Editing a nanobody against an acyl carrier protein

The target is an acyl carrier protein from Actinomycetes, or possibly one domain of it: MASIPQLGALEIAPLARDAWTEVLGHDRFTDQDFFFSVGGNSLAAIRLMRLLGGQLGVRLPVRMLFEQQSVELLAETAAAHLRELAVEDGAEPSQVQEEQAR

The starting binder is this nanobody: EVQLVESGGGLVQAGGSLRLSCVASGITVSSAFLAWYRQPPGNERDWVATIDDVLILYADSVKGRFTVSRDNAKNTLYLQMNSLEPEDTATYYCWDVRRNIWGQGTLVTVSS

Here is the predicted structure of the unmutated complex.
Amino acid sequence: MASIPQLGALEIAPLARDAWTEVLGHDRFTDQDFFFSVGGNSLAAIRLMRLLGGQLGVRLPVRMLFEQQSVELLAETAAAHLRELAVEDGAEPSQVQEEQAR
Amino acid sequence: EVQLVESGGGLVQAGGSLRLSCVASGITVSSAFLAWYRQPPGNERDWVATIDDVLILYADSVKGRFTVSRDNAKNTLYLQMNSLEPEDTATYYCWDVRRNIWGQGTLVTVSS
């Protein structure tokens, strides 16, 4: 299995933007628009989080979109989620391993 | 103009039940995209449930305990809350998702 690089919000935003475009069927939005204001509904939200999660190699809970509703906010929250999952996997990131050893 | 008015909050013992109401004007509840959110004291607003013309979705923390329903004759959205826990203590808000319009909220306090 190939390792997946840790992505930040800047790298996730274009992936989220593309996923929004695919799920909504149009690209008439900005990174600050709310998903549900530009044509999203509950089913589209489920499809979006599955699509984006697949691109990131993780499961993204749909709650994340209902609480962080723009491309910009979703990218920031998804990046934080990836960092959280990396800590739980017990990899040896230098900062976190030092804290756990204490 | 769209207005949402929540009511039905109060003090209840753990294990108890409450039903919250959100009376709407300026929209038709039966076809609206509406949600319940809650804000615990000193915390951010958390998603509780969403209802649109396709699905009803619930946050994992309330699944099986909370039920969303509509009364078209009264143009009202309900949140039936059963098996309440102290962690459910919050101000509960009704939200018009499409228009980004919030009600004023109704306080629910669940005591041990």
């Amino acid at each position: 299995m190939a390792s997946i690089p840790q992505l930040g919000a800047l790298e996730i935003a274009p992936l989220a933007r593309d996923a929004w475009t695919e799920v909504l069927g149009h690209d008439r939005f900005t990174d600050q628009d709310f998903f549900f204001s530009v044509g999203g509904n509950s089913l589209a939200a489920i499809r979006l989080m599955r699509l984006l999660g697949g691109q990131l190699g993780v499961r993204l809970p749909v709650r994340m979109l209902f609480e962080q509703q723009s491309v910009e906010l979703l990218a920031e929250t998804a990046a934080a989620h990836l960092r959280e999952l990396a800590v739980e996997d017990g990899a040896e990131p230098s900062q976190v391993q030092e804290e756990q050893a204490r | 103009e769209v207005q949402l008015v929540e009511s039905g909050g109060g003090l209840v013992q753990a294990g108890g039940s409450l039903r919250l109401s959100c009376v709407a004007s300026g929209i038709t509840v039966s076809s609206a995209f509406l949600a319940w959110y809650r804000q615990p004291p000193g915390n951010e607003r958390d998603w509780v449930a969403t209802i649109d013309d396709v699905l009803i979705l619930y946050a994992d923390s309330v699944k099986g305990r909370f039920t969303v329903s509509r009364d078209n004759a009264k143009n009202t959205l309900y949140l039936q809350m059963n098996s309440l826990e102290p962690e459910d203590t919050a101000t509960y808000y009704c939200w018009d998702v499409r228009r980004n319009i919030w009600g004023q909220g109704t306080l629910v306090t669940v005591s041990s």

The site includes the target's helical residues Phe36, Ser42, Leu43, Ile46, Val62, Arg63, Phe66 and Glu67, and its loop residues Gly40, Asn41 and Gln69. The binder meets it with all three CDR loops and with framework residues Tyr37 and Trp47. Numbering is sequential along each chain, without an antibody scheme.

All structures and outcomes here are computed predictions, and none has been checked by experiment. Each candidate is built from, and compared with, the best design so far, called the parent.

What does p.Val54Tyr do in CDR2, where the binder's valine rests against target Leu43? Computed binding goes up, and this candidate becomes the parent. Tyrosine keeps the Leu43 contact and also reaches target Asn41. Nearby, binder Asp52 now packs on target Ser42, and the backbone of binder Leu55 hydrogen-bonds to that serine. The larger ring probably covers more surface and helps seat the loop.

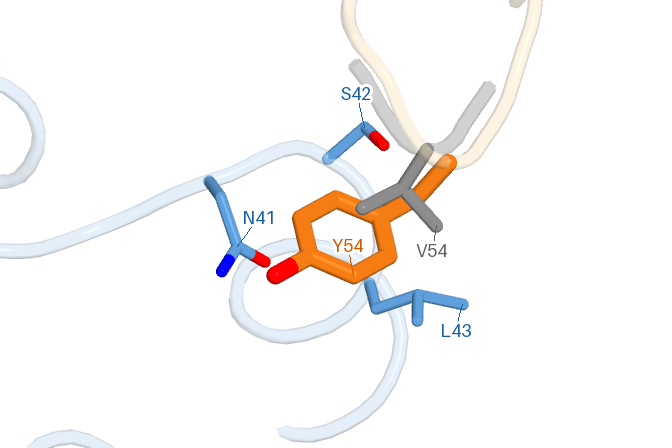
The edit p.Val54Tyr beside target Asn41, Ser42 and Leu43, with the old side chain gray, the new one orange and target residues blue. The close-ups each come from a single predicted structure, whose polar contacts are dashed; a bond that most other predictions lack is treated as absent in the text.

How does p.Phe33Trp fare, replacing the CDR1 ring that lies against target Phe36 and Asn41? Computed binding goes down sharply. No reliable bound arrangement emerges, so there are no new contacts to read. Tryptophan's double ring may be too bulky for this space.

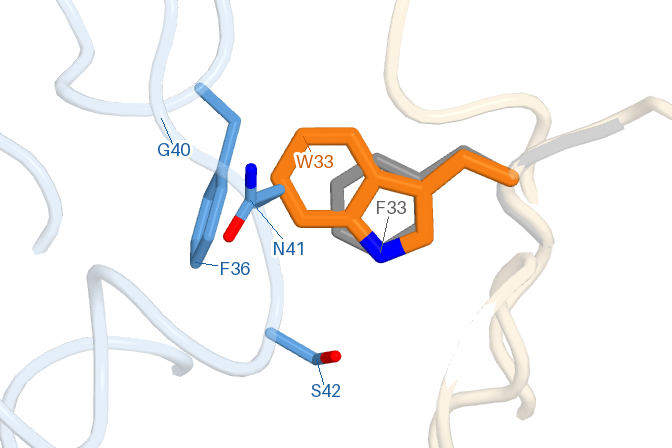
The edit p.Phe33Trp, overlaid on the parent's pose, near target Phe36, Asn41 and Ser42.

What comes of p.Phe33Leu + p.Thr50Gly + p.Tyr54Ser? In the parent, Phe33 touches target Phe36 and Asn41, Thr50 in CDR2 touches target Phe66, and Tyr54 touches target Asn41 and Leu43. Together the edits send computed binding far down. Leu33 meets target Phe36 and Phe66, Gly50 has no lasting contact, and Ser54 hydrogen-bonds to the backbone of target Leu43. Binder Tyr37 and Trp47 lose their hydrogen bonds to target Phe66 and Glu67, respectively. Shrinking three side chains plausibly leaves the interface underfilled, though no single edit can be blamed.

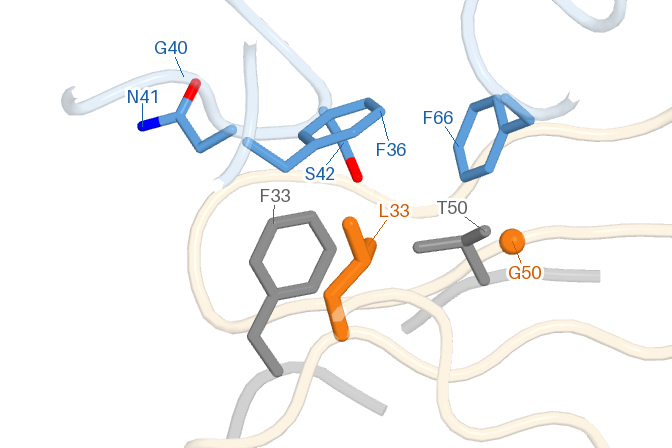
The edits p.Phe33Leu + p.Thr50Gly near target Phe36, Asn41 and Phe66.

And p.Asp52Pro + p.Tyr54Trp + p.Arg98Thr? Binder Asp52 hydrogen-bonds to both the backbone and side chain of target Ser42, Tyr54 lies on target Asn41 and Leu43, and Arg98 in CDR3 bonds to the backbone of target Phe36 and Gly40. Computed binding goes down steeply, and the binder has no dependable placement. Proline cannot make aspartate's side-chain hydrogen bonds, which is one possible cause among the three edits.

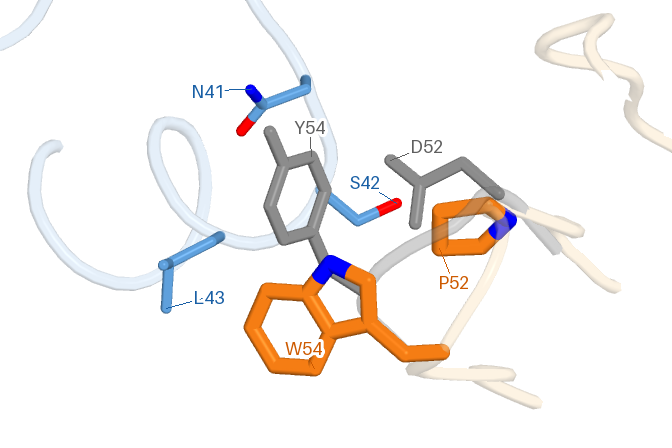
The edits p.Asp52Pro + p.Tyr54Trp near target Asn41, Ser42 and Leu43.

What happens with p.Thr50Ser + p.Val97Leu + p.Arg98Met? Binder Thr50 sits against target Phe66, Val97 in CDR3 sits against target Phe36, and Arg98 bonds to the target backbone at Phe36 and Gly40. Here computed binding goes up, and all three edits pass into the new parent. The pose shifts. Ser50 still touches target Phe66, Leu97 spans target Phe36 and Phe66, and Met98 uses its own backbone to bond to target Ser37. Binder Phe33 adds contacts with target Ser42 and Phe66, and binder Tyr37 bonds to target Gln69, while binder Leu57 leaves target Ser42 and binder Trp95 leaves target Gln69. Better nonpolar packing around the target's two rings may explain the gain, but the credit belongs to the set.

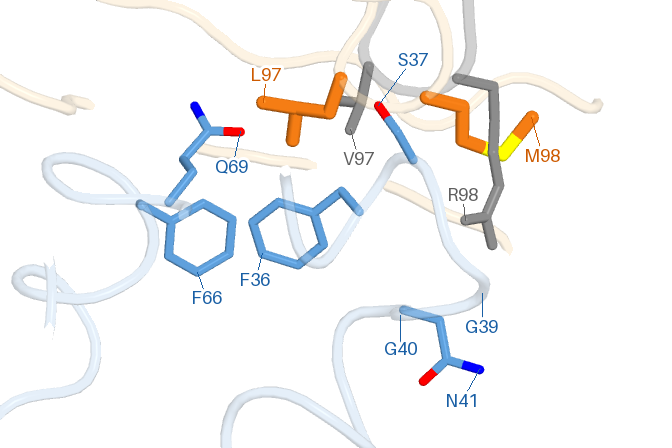
The edits p.Val97Leu + p.Arg98Met near target Phe36, Ser37, Gly40 and Phe66.

Does length matter in p.Asp52Glu, which extends the acidic side chain bonded to target Ser42? Computed binding goes down. Glutamate retains the hydrogen bonds to Ser42 and touches target Asn41, but the pose moves. Binder Tyr54 loses target Asn41 and Leu43, and binder Leu55 loses its backbone bond to Ser42. The extra methylene seems to preserve this residue's bonds at its neighbors' expense.

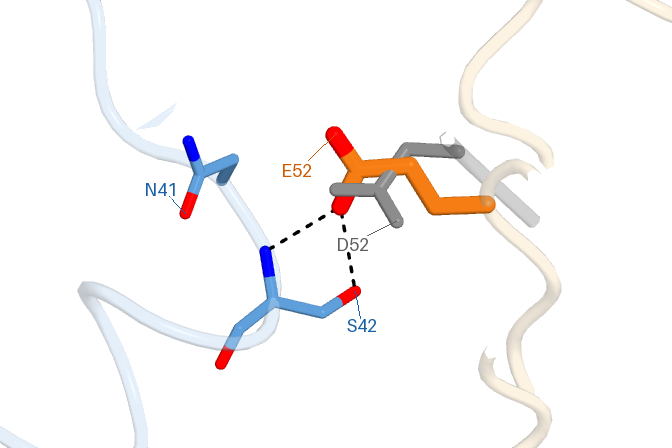
The edit p.Asp52Glu beside target Asn41 and Ser42.

What about p.Leu55Phe, at a CDR2 leucine that lies against target Ser42 and Leu43 and bonds to Ser42 through its backbone? With the ring in place, computed binding goes down. Phenylalanine keeps those contacts and adds target Ile46, yet binder Tyr37 loses its bond to target Gln69. A bulkier group here may disturb the fit elsewhere, so an added contact need not be a net gain.

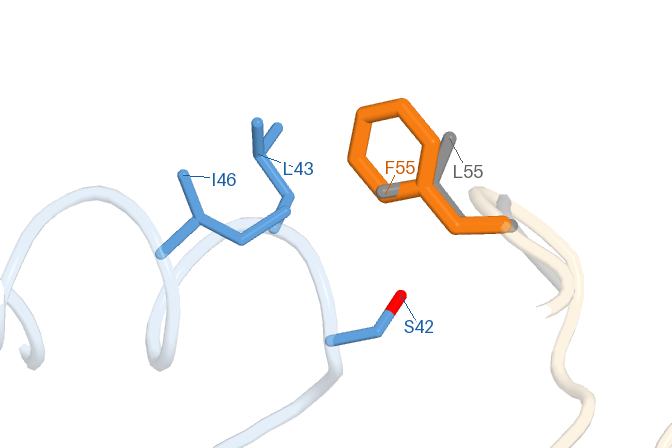
The edit p.Leu55Phe beside target Ser42, Leu43 and Ile46.

What follows from p.Asn100Gly, removing a CDR3 side chain that touches target Phe34 in the parent? Computed binding stays about level, and the parent is kept. Glycine makes no consistent contact and the pose shifts, suggesting that the contact with Phe34 contributes little.

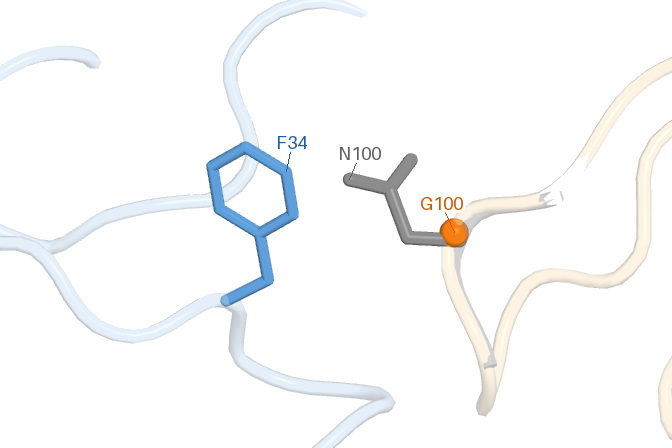
The edit p.Asn100Gly beside target Phe34.

How does the site take p.Phe33Tyr, which adds a hydroxyl to the ring now nestled among target Phe36, Asn41, Ser42 and Phe66? Computed binding goes a long way down. In a shifted pose, tyrosine touches only Phe36. Binder Leu57 regains target Ser42, but binder Tyr37 loses its packing on target Phe66 and its bond to target Gln69, and binder Trp47 loses its bond to target Glu67. The space probably has neither room nor a suitable partner for the hydroxyl.

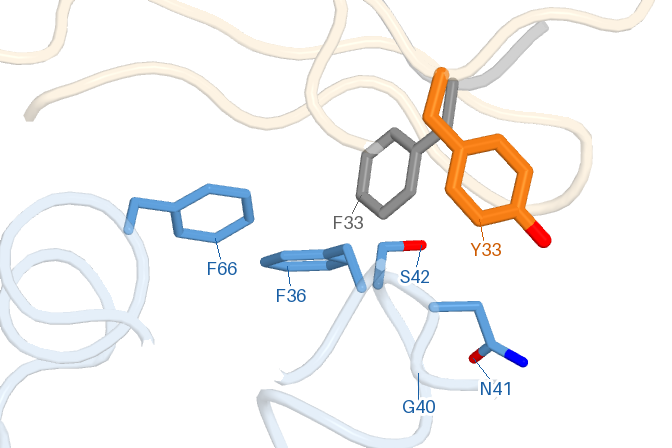
The edit p.Phe33Tyr among target Phe36, Asn41, Ser42 and Phe66.

Where does p.Asp52Thr + p.Tyr54Thr + p.Met98Tyr lead? Binder Asp52 bonds to target Ser42, Tyr54 covers target Asn41 and Leu43, and the Met98 backbone bonds to target Ser37. Computed binding goes down heavily, with no trustworthy complex predicted. The threonines may give up too much of CDR2's hold, although their effect cannot be separated from that of Tyr98.

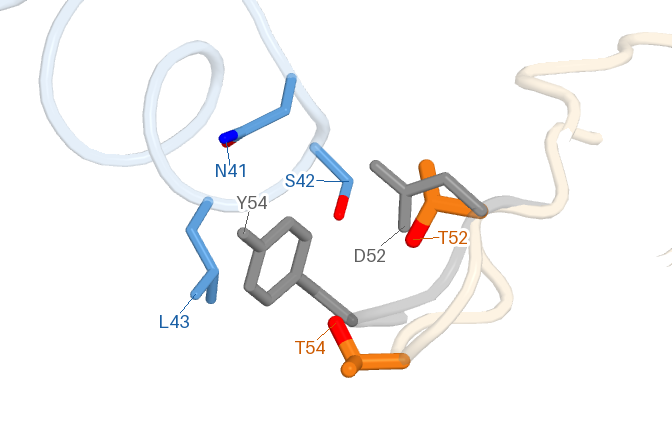
The edits p.Asp52Thr + p.Tyr54Thr, overlaid on the parent's pose, near target Asn41, Ser42 and Leu43.

What does p.Leu55Asn bring, placing an amide where leucine lies against target Ser42 and Leu43? It takes computed binding down by a wide margin, and the binder's position becomes uncertain. Asparagine is close to leucine in size but polar, so it is likely a poor partner for target Leu43. Taken with the phenylalanine result, this suggests the position needs both nonpolar character and moderate size.

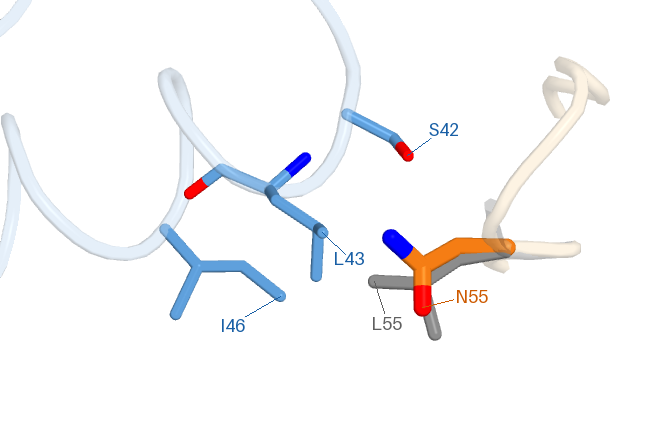
The edit p.Leu55Asn, overlaid on the parent's pose, near target Ser42, Leu43 and Ile46.

What of p.Phe33Val, a small branched side chain in place of the ring contacting target Phe36, Asn41, Ser42 and Phe66? Computed binding goes down markedly. Valine reaches only Phe36, and as the pose shifts, binder Leu57 picks up target Ser42 while binder Tyr37 loses its bond to target Gln69. With larger, more polar and smaller replacements all faring badly, the space appears closely matched to phenylalanine.

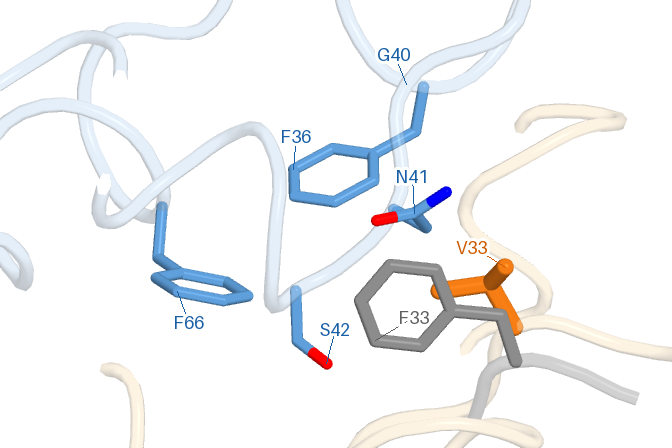
The edit p.Phe33Val among target Phe36, Asn41, Ser42 and Phe66.

How does p.Phe33Leu + p.Tyr54Arg + p.Leu97Tyr compare? Binder Phe33 and Leu97 both touch target Phe36 and Phe66, Phe33 also meets target Asn41 and Ser42, and Tyr54 rests on target Asn41 and Leu43. Down goes computed binding, and steeply, leaving no credible pose to inspect. Losing Phe33 could be enough, judging by the single edits there, but the other two may contribute.

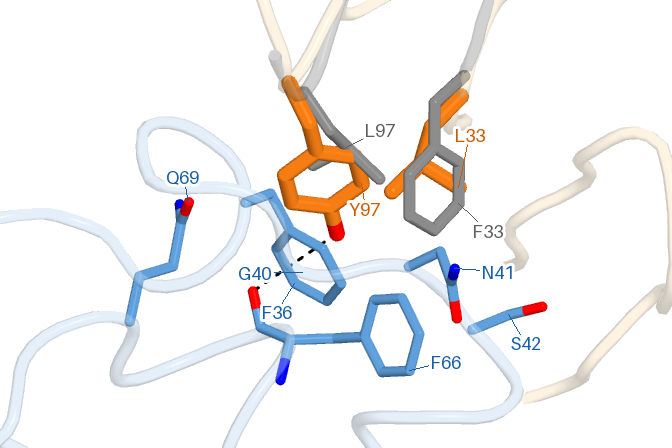
The edits p.Phe33Leu + p.Leu97Tyr near target Phe36, Asn41, Ser42 and Phe66.

What results from p.Asp52Asn + p.Leu57Ala + p.Leu97Tyr? Binder Asp52 bonds to target Ser42, Leu57 in CDR2 lies against target Ile46 and Phe66, and Leu97 bridges target Phe36 and Phe66. Computed binding goes far down, and the prediction cannot place the binder with confidence. The set removes a charge, trims one leucine and swaps another for a ring, and any of these could be responsible.

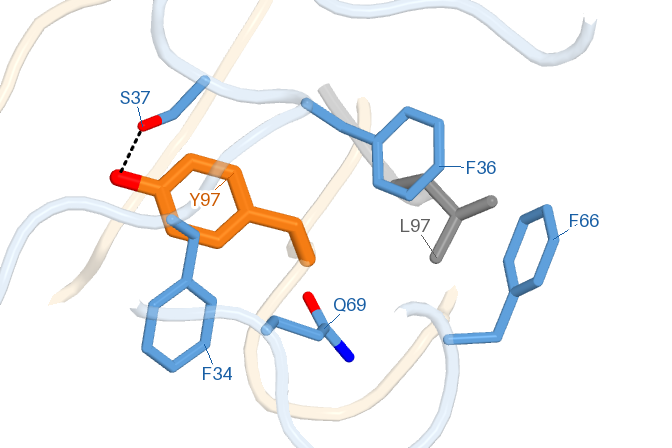
The edit p.Leu97Tyr near target Phe36, Phe66 and Gln69.

What does p.Leu57Thr do alone, at the leucine touching target Ile46 and Phe66? Computed binding goes down sharply, and no convincing docked structure remains. Threonine is shorter and partly polar, so it probably cannot cover this hydrophobic patch. Alanine, tried only alongside other edits, would fall short too.

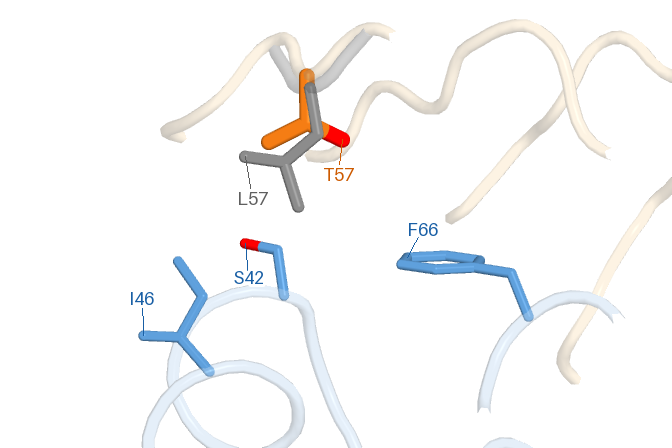
The edit p.Leu57Thr, overlaid on the parent's pose, near target Ser42, Ile46 and Phe66.

How does p.Leu97Trp turn out, given that the leucine touches both target Phe36 and Phe66? Computed binding goes down greatly, without a reliable pose. Tryptophan is probably too large to sit against those rings, a reading consistent with the two candidates that carried tyrosine here.

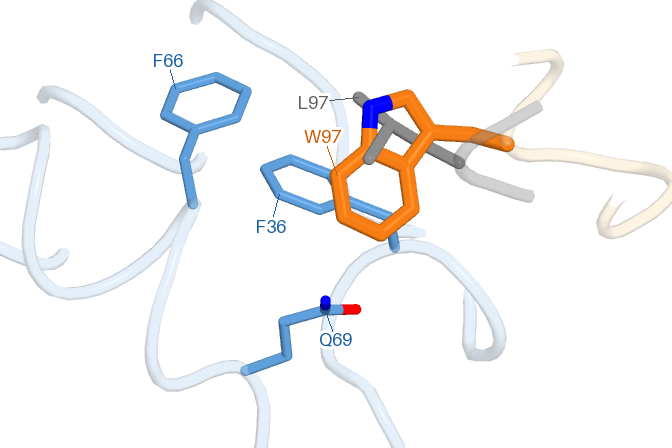
The edit p.Leu97Trp near target Phe36, Phe66 and Gln69.

What about p.Asp53Asn, at a CDR2 residue with no stable contact with the target? Computed binding goes up, and the edit is kept. The pose shifts, but asparagine makes no stable contact either, so the contacts do not explain the gain. Removing a negative charge beside binder Asp52 might settle the loop, though that is conjecture.

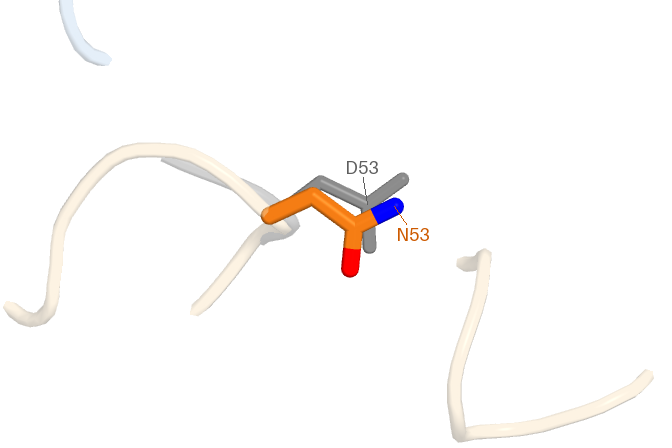
The edit p.Asp53Asn, with no target residue near enough to be drawn.

That candidate is the best overall, carrying p.Thr50Ser + p.Asp53Asn + p.Val54Tyr + p.Val97Leu + p.Arg98Met. Its computed binding is far above that of the starting design, and its interface is predicted with confidence.

Its sequence is: EVQLVESGGGLVQAGGSLRLSCVASGITVSSAFLAWYRQPPGNERDWVASIDNYLILYADSVKGRFTVSRDNAKNTLYLQMNSLEPEDTATYYCWDLMRNIWGQGTLVTVSS

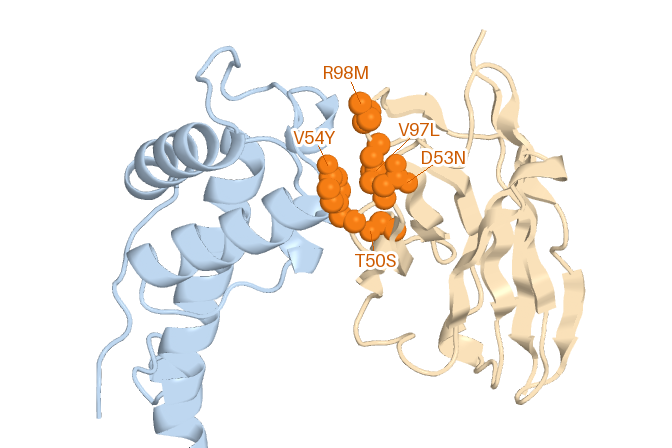
The whole final complex, with the target pale blue, the binder pale orange and the side chains that differ from the start as orange spheres.

So what does this target want from a binder? The predictions favor closely fitted nonpolar side chains around target Phe36, Ile46 and Phe66: phenylalanine at binder position 33 and leucines at 57 and 97, with Leu97 arriving together with Ser50 and Met98. Along target Asn41, Ser42 and Leu43, they favor a short hydrogen-bonding aspartate at binder position 52, tyrosine at 54 and leucine at 55, with neutral asparagine at 53. Binder Tyr37 and Trp47, never edited, supply framework packing and hydrogen bonds around target Phe66, while binder Asn100 appears dispensable.

The predictions argue against replacing binder Phe33, lengthening Asp52, putting large rings at 55 or 97, and putting small polar side chains at 55 or 57. On this surface, they favor matching the space available over simply adding bulk.